# Nanobody variants against a bacterial DinB family protein

The target was a bacterial DinB family protein, and the site was a largely helical surface with a few loop residues. All structures and outcomes were computed rather than measured, so every effect on binding is a prediction.

Target sequence: MDEVLGYFFRQNLWANLQLIDFCRRLRDDQLDSTVPGTMGTIRQILQHILGAEGRYVTGLGGTLPAGAVDERTPWPGFDALEAAARSTGEALIALASERLADRQVERNLGDRSFRVPAKTVLVQAFQHGTDHRSQAQTIITQLGMEPPALDAWAYARAVGEFVEL

Starting nanobody (VHH): EVQLVESGGGLVQPGGSLTLSCAASGFTFSLSYMAWYRQAPGKKRELVAFITRGGTTGYMDSVKGRFTISRDNAKNSVYLQMNSLRAEDTAVYYCAAAERGSVNFSWGQGTLVTVSS

Here is the predicted structure of the unmutated complex.
Amino acid sequence: MDEVLGYFFRQNLWANLQLIDFCRRLRDDQLDSTVPGTMGTIRQILQHILGAEGRYVTGLGGTLPAGAVDERTPWPGFDALEAAARSTGEALIALASERLADRQVERNLGDRSFRVPAKTVLVQAFQHGTDHRSQAQTIITQLGMEPPALDAWAYARAVGEFVEL
Amino acid sequence: EVQLVESGGGLVQPGGSLTLSCAASGFTFSLSYMAWYRQAPGKKRELVAFITRGGTTGYMDSVKGRFTISRDNAKNSVYLQMNSLRAEDTAVYYCAAAERGSVNFSWGQGTLVTVSS
């Protein structure tokens, strides 16, 4: 159901916002920390997550929204990251709700072009966010802190859908 | 309870100006993400402009240089100054708010802007 796909991307947006809020309180030396096996520092990971969302939106035939960020620019600051998360997150929710799953899309990534079903891009967009948020959580753990809970149980609790028995 | 009340819509000639206002209550306005969306008949609602709690703004391409979003935290209000209005700006304009960390928008009832000769 398109409603379930929309739910995945609402959770994705929620998780990005929680991680951004958590990381906003970190010191610069903490934000510039990394762990072998991650793609970079917490800063680089956050910027990569949100830059990629803009590319997934356009790759699905959407318009790049106001506030989207580019991971190849200098660090844009947490206000800009929040704006990007909301803008590309809302665009992904809308695209996921449009029943795009069987439509074919073309991707042009530099010197490489390929065609895939839209559902593949949607799955990739969700998995990409989950994977890189987990990398950021790993770095936070290495810093000796409790990372934010970002899974579906945490989301359900935040929106009042989790009932203790 | 969250309330958003838009005002300032109306009929205006092409090239004219309007200021939309949104009065907000029921949440911590100074920590909110605020936005204006619009919806023309038969079209999907689209993001026109946003302003973050820190004052960072963004605009859809077709309104850049013509529209300005601003906020007044003392008055719990967000504004959209619309200059050089065009027929394609005709729509119902909605104020939207998201509290810190929330994915859910609260929405106003909308205010109609008609740009016609």

Residues are numbered sequentially along each chain, not by an antibody scheme. In the starting model, the binder's CDR1 and CDR2 loops met target A66, G67, D21 and the helix running from D79 to R86. CDR3 reached target L13, W14, Q18, D21, R86 and E90, while framework residue K44 formed a salt bridge with target E98. Each round made several swaps in the current lead, the best binder design up to that point.

## Round 1: Y33W, N104D

The pair Y33W and N104D was disfavored by the calculation. Binder Y33 in CDR1 had rested against target A83 and R86, whereas N104 in CDR3 had no consistent contact. The variant could not be placed reliably, leaving it unclear whether the larger ring or the new charge mattered.

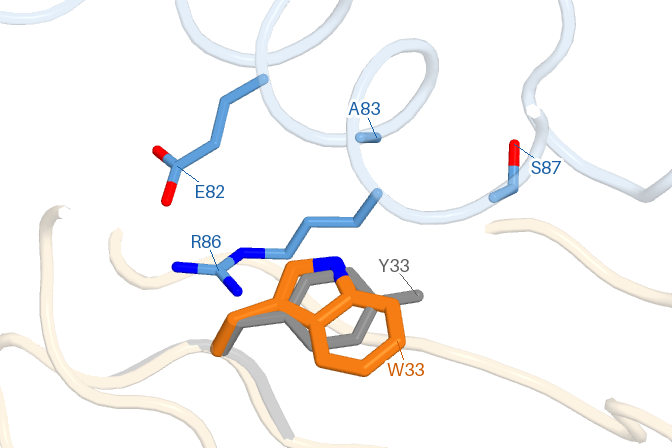
Y33W near target E82, A83, R86 and S87, with the old side chain gray, the new one orange and target residues blue. Each close-up shows one of several predicted models, with close polar atoms joined by dashes; the text follows the consensus of the predictions, so the two can differ.

## Round 2: T52N, G54V, T56S

The calculation strongly disfavored the CDR2 swaps T52N, G54V and T56S. All three original residues had bordered target D79, with binder G54 making a backbone hydrogen bond to it. No dependable pose emerged, so disruption around this aspartate was only a possible explanation.

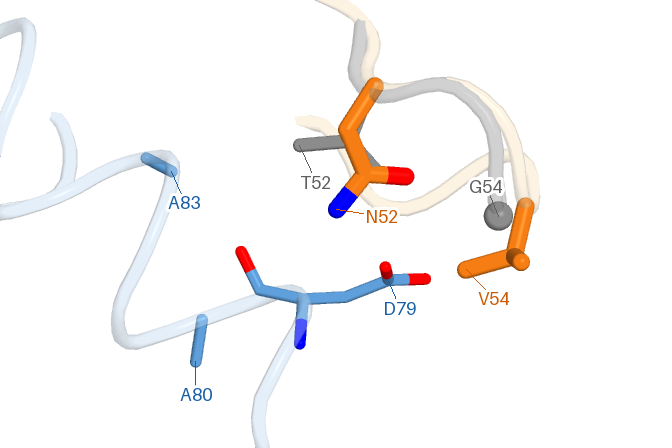
T52N and G54V, overlaid on the earlier pose, near target D79, A80 and A83.

## Round 3: Y33D, G54R, G101S

Together, Y33D, G54R and G101S were heavily disfavored. They removed the binder ring lying against target A83 and R86 and replaced two glycines that made backbone hydrogen bonds to target D79 and Q18. The resulting model was too uncertain to show new contacts.

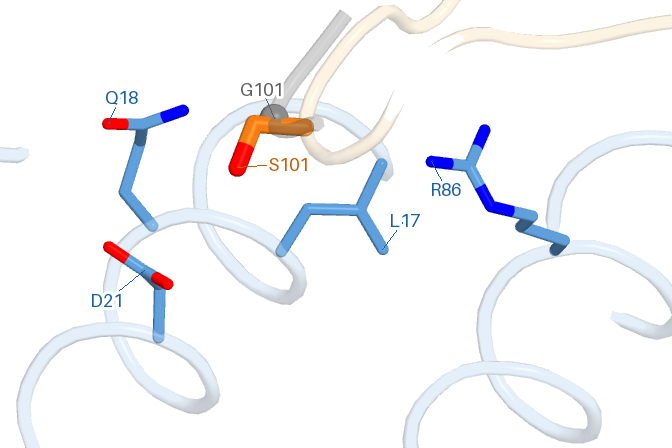
G101S beside target L17, Q18, D21 and R86.

## Round 4: F50I, S102V

F50I with S102V was also strongly disfavored, and the starting design remained the current lead. Binder F50 in CDR2 had covered target A66, G67 and A83, while S102 in CDR3 made a backbone hydrogen bond to target R86. A flat ring may suit those small residues better than a branched chain, though the variant gave no trustworthy pose.

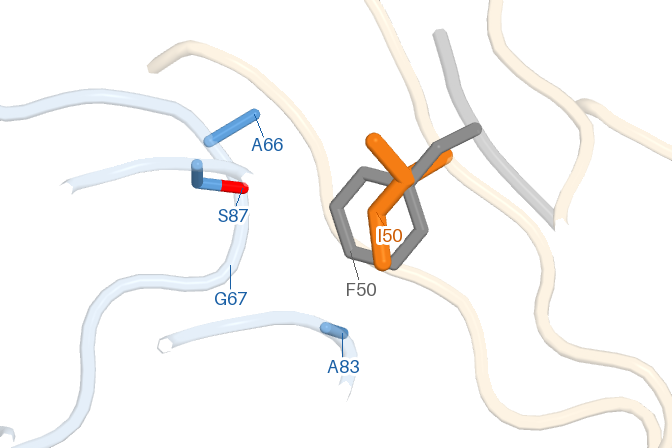
F50I beside target A66, G67, A83 and S87.

## Round 5: T56V, G101T

The calculation favored T56V with G101T, and this variant became the current lead. Binder V56 sat against target D79, which threonine had only grazed. In CDR3, T101 hydrogen-bonded to target Q18 and added contact with L17 and D21, plausibly filling space that glycine had left empty.

Elsewhere, binder T52 gained a hydrogen bond to target D79, and binder R53 lost its salt bridge to target D21. A backbone hydrogen bond to target R86 passed from binder E99 to R100. Neither swap could be credited alone.

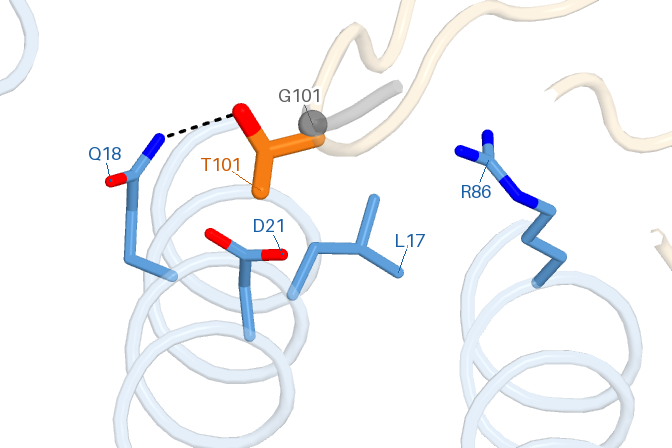
G101T among target L17, Q18, D21 and R86.

## Round 6: R53W, G54T

R53W and G54T were disfavored by a wide margin. Binder R53 in CDR2 had lain near the like-charged target R24 but also formed a salt bridge with target E82. Tryptophan removed the charge behind both interactions, and threonine may have constrained the neighboring backbone. The variant's placement was unresolved.

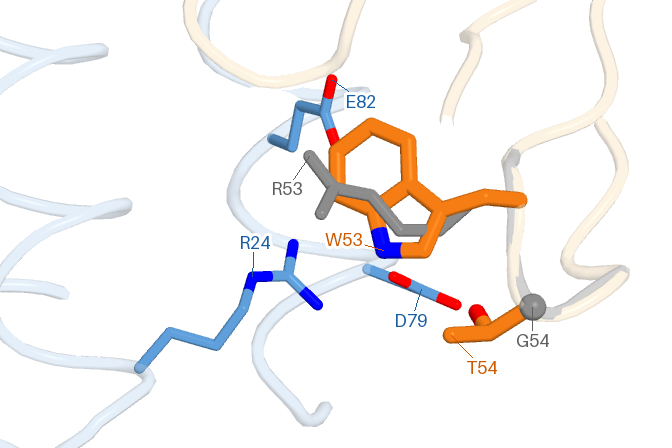
R53W and G54T, overlaid on the earlier pose, near target R24, D79 and E82.

## Round 7: T52D, G58N, T101N

The combination of T52D, G58N and T101N was strongly disfavored. Binder T52 had hydrogen-bonded to target D79, so an aspartate there might have been repelled. Binder G58 had only brushed target A66, and T101 had fitted against target L17, Q18 and D21. No reliable pose showed what replaced these contacts.

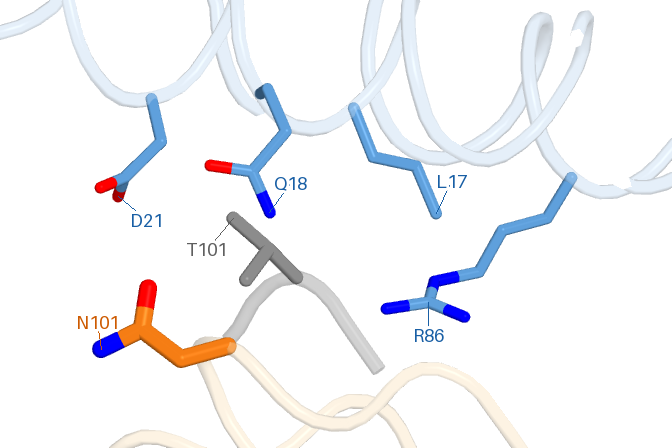
T101N, overlaid on the earlier pose, near target L17, Q18, D21 and R86.

## Round 8: Y33W, T101Q, V103Y

The calculation heavily disfavored Y33W, T101Q and V103Y. Each enlarged a binder side chain already touching the target, including V103 in CDR3, which had lain against target L13 and W14. Crowding was conceivable, but the complex was too uncertain to establish it.

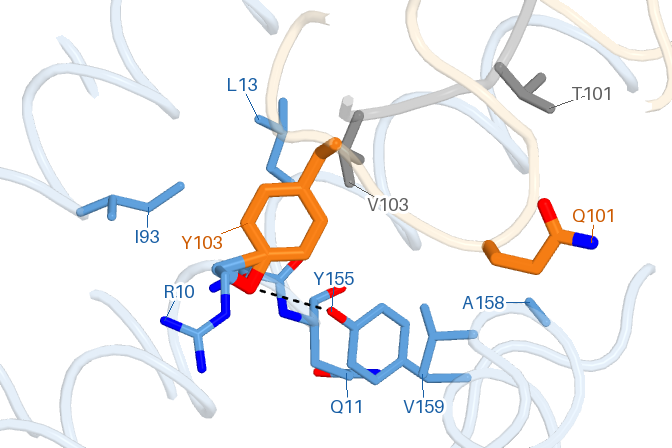
V103Y and T101Q, with target residues including R10, Q11, L13 and Y155.

## Round 9: R100M, F105Y

The CDR3 swaps R100M and F105Y were favored, and both were carried forward. Binder R100 had formed a salt bridge with target D21 while sitting near the positive target R25. Neutral methionine gave up both the attraction and the likely repulsion but kept the backbone hydrogen bond to target R86. Binder Y105 met target E90 more fully than phenylalanine had. Either change could have contributed.

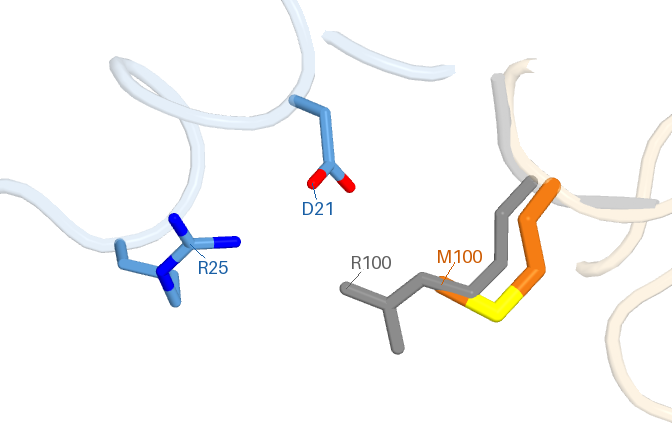
R100M beside target D21 and R25.

## Round 10: F50V, T101F

Against the current lead, F50V with T101F was sharply disfavored. Valine removed the binder ring covering target A66, G67 and A83, while phenylalanine offered no polar group to target Q18 and D21. Both were plausible liabilities, although the variant could not be positioned with confidence.

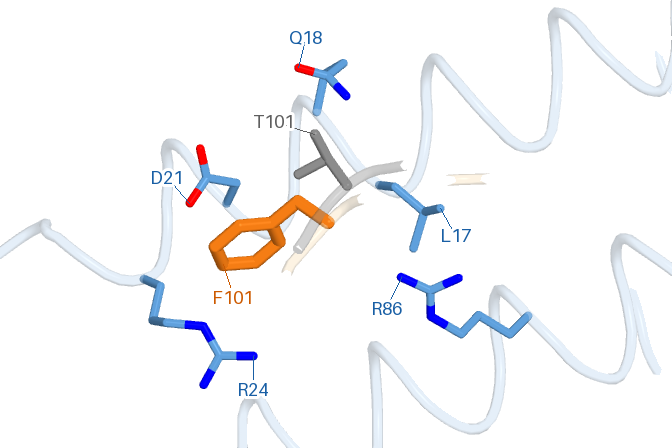
T101F near target L17, Q18, D21, R24 and R86.

## Round 11: Y33Q, G54N

Y33Q and G54N were strongly disfavored by the calculation. Binder Q33 still touched target A83 but no longer R86, which gained contact with binder A98. Binder N54 kept the backbone hydrogen bond to target D79 and added further hydrogen bonding and packing there. These additions apparently failed to offset some larger cost, perhaps the loss of the tyrosine ring.

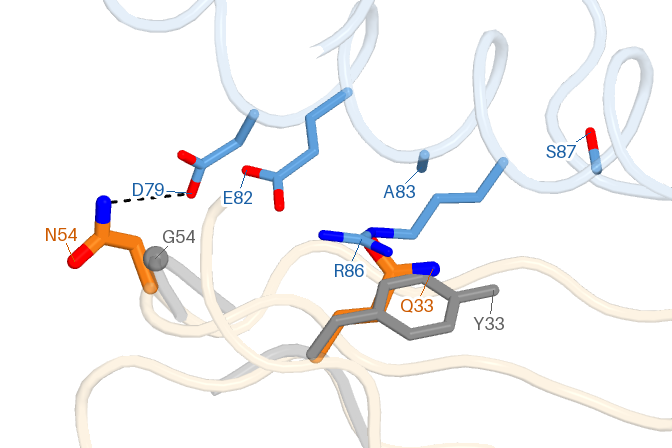
Y33Q and G54N beside target D79, E82, A83, R86 and S87.

## Round 12: T52K, T101L

The calculation strongly disfavored T52K with T101L. The two binder threonines had hydrogen-bonded to target D79 and Q18, respectively. Lysine could in principle pair with the aspartate but may have been too long, and leucine's side chain cannot form hydrogen bonds. No credible pose was available to check either idea.

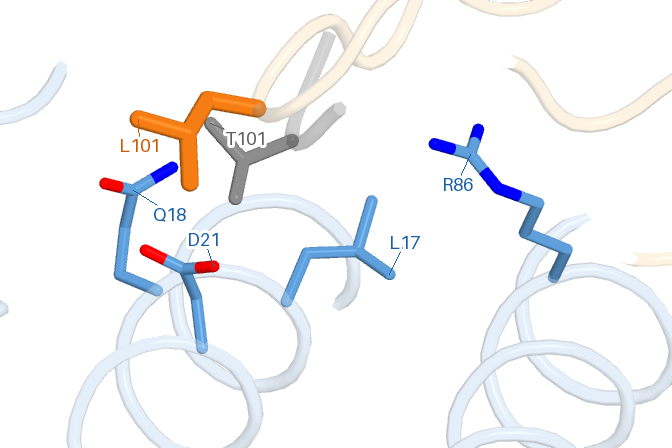
T101L, overlaid on the earlier pose, near target L17, Q18, D21 and R86.

## Round 13: G54Q, V56Y

G54Q with V56Y was neither favored nor disfavored to any clear degree, so the current lead was kept. Binder Y56 spread across target D79, A80 and A83, while Q54 touched D79 without the former backbone hydrogen bond. Binder T52 lost its hold on target D79, and binder Y33 lost contact with target A83. Gains and losses seemed to cancel.

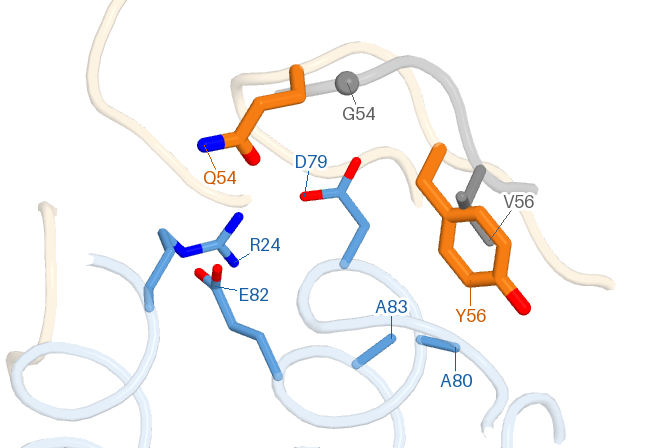
V56Y and G54Q near target R24, D79, A80, E82 and A83.

## Round 14: Y33D, G54K

Y33D and G54K were heavily disfavored. The original binder residues had contacted target R86 and D79, respectively, so the new charges looked complementary. Yet the model settled on no reliable arrangement, suggesting that matching charges could not replace the existing fit.

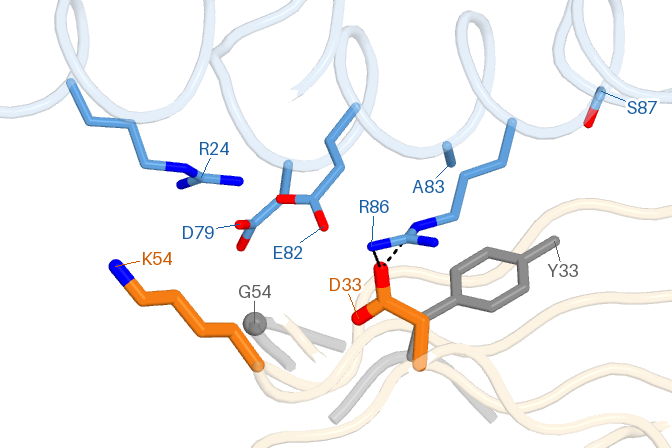
Y33D and G54K, with target residues including D79, E82, A83 and R86.

## Round 15: G54H, T101R, V103I

G54H, T101R and V103I were favored by the calculation, and the variant became the current lead. Binder H54 retained the backbone hydrogen bond to target D79 and added hydrogen bonding and packing there. Binder R101 gave up contact with target L17 but formed a salt bridge with D21 and a backbone hydrogen bond to Q18. The slightly larger I103 reached beyond target L13 and W14 to R10 and Y155.

A backbone hydrogen bond to target R86 also returned from binder M100 to E99. Every swap added plausible interactions, and their contributions could not be separated.

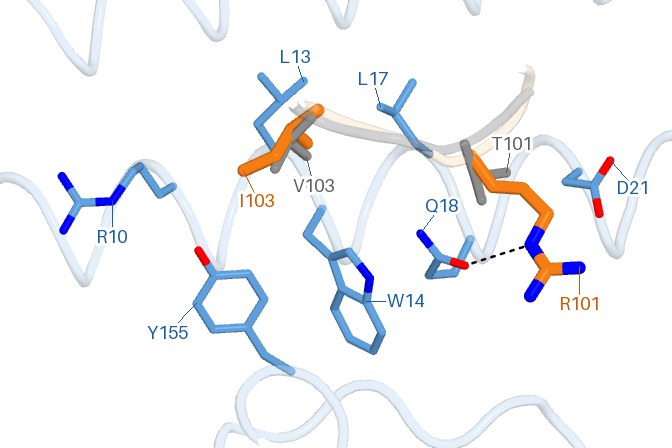
T101R and V103I among target R10, L13, W14, L17, Q18, D21 and Y155.

## Round 16: Y33D, T52H, M100D

The calculation disfavored Y33D, T52H and M100D by a large margin. The binder lost both the ring against target A83 and R86 and the threonine bonded to target D79. M100 had only skimmed target D21, where an aspartate risked repulsion. The variant's own contacts remained uncertain.

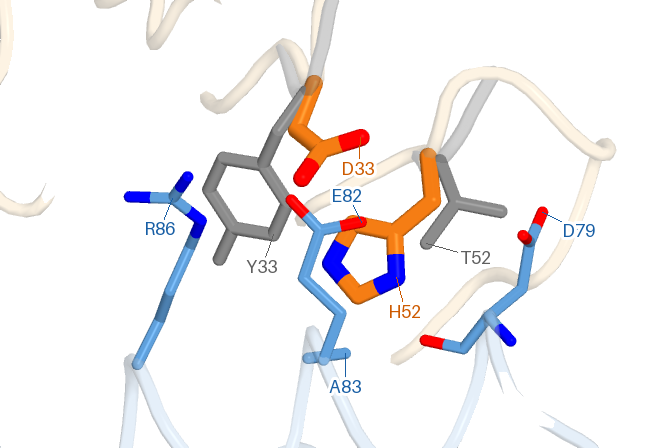
T52H and Y33D, overlaid on the earlier pose, near target D79, E82, A83 and R86.

## Round 17: Y59K, S102T, I103P

The set Y59K, S102T and I103P was disfavored. Binder K59 in CDR2 remained marginal to target A66, T102 kept the backbone hydrogen bond to target R86, and Y105 regained contact with target E90. Binder P103 still met target L13 and W14 but no longer R10 or Y155. That smaller footprint was the clearest loss, though not an isolated cause.

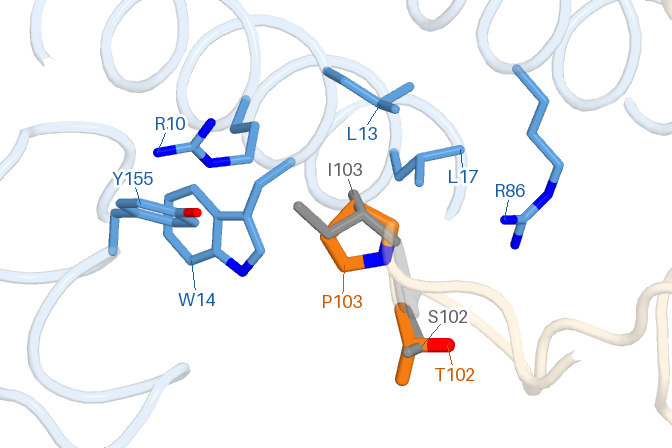
I103P and S102T near target R10, L13, W14, L17, R86 and Y155.

## Round 18: T52I, A98D, R101H

T52I, A98D and R101H were strongly disfavored. Binder I52 touched target D79 and E82 but lost the hydrogen bond to D79. In CDR3, D98 gained a salt bridge with target R86, while H101 traded the salt bridge with target D21 for hydrogen bonds to D21 and E82.

The pose shifted, bringing binder Y37 and L47 to target E90 and moving binder K44 from target E98 to the backbone of S97. Binder Y33 and F50 lost contact with target A83 and A66, respectively. The new interactions apparently did not repay those displaced.

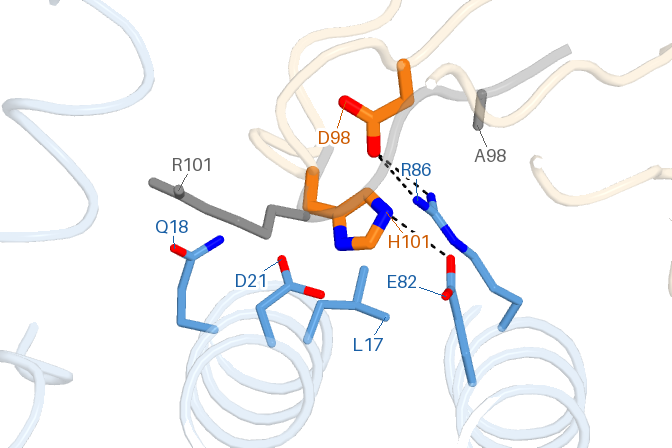
R101H and A98D beside target L17, Q18, D21, E82 and R86.

## The highest-ranked design

The round 15 variant ranked best overall and was strongly favored over the start, with a confidently modeled interface. It differed from the start by G54H, T56V, R100M, G101R, V103I and F105Y.

Final sequence: EVQLVESGGGLVQPGGSLTLSCAASGFTFSLSYMAWYRQAPGKKRELVAFITRHGVTGYMDSVKGRFTISRDNAKNSVYLQMNSLRAEDTAVYYCAAAEMRSINYSWGQGTLVTVSS

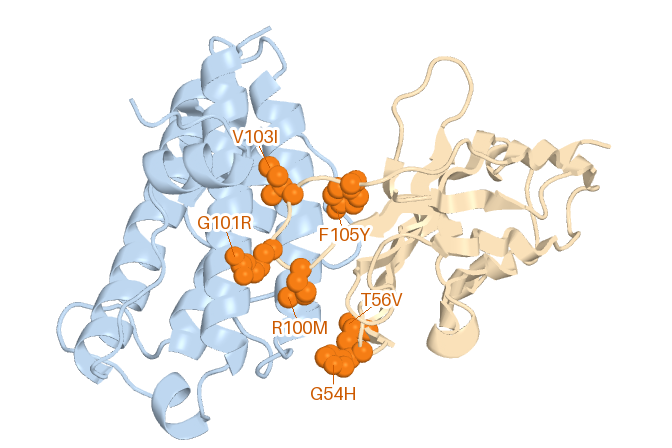
The final complex, with the target pale blue, the binder pale orange and side chains that differ from the start as orange spheres.

## What the predictions favor at this site

Because swaps were always made in groups, preferences at single positions are inferences. The predictions favored keeping binder Y33 against target A83 and R86, and the ring of F50 over target A66, G67 and A83. Around target D79, they favored a small hydrogen-bonding side chain at binder position 52 (threonine), supported by H54 and V56. Histidine was the only replacement at position 54 to appear in a favored variant.

In CDR3, the preferred arrangement paired a positive R101 with target D21 and set a branched, hydrophobic I103 against target R10, L13, W14 and Y155. Threonine at 101 also appeared in a favored variant, and a neutral residue sufficed at 100. Backbone hydrogen bonds from binder E99 and S102 to target R86, and the salt bridge from binder K44 to target E98, supported the interface.

The predictions argued against replacing binder Y33, F50 or T52, since every variant that did so was disfavored. The same held for every variant that introduced an aspartate, even one that gained a salt bridge. New hydrogen bonds or charge pairs were not enough when the aromatic contacts were eroded along the way.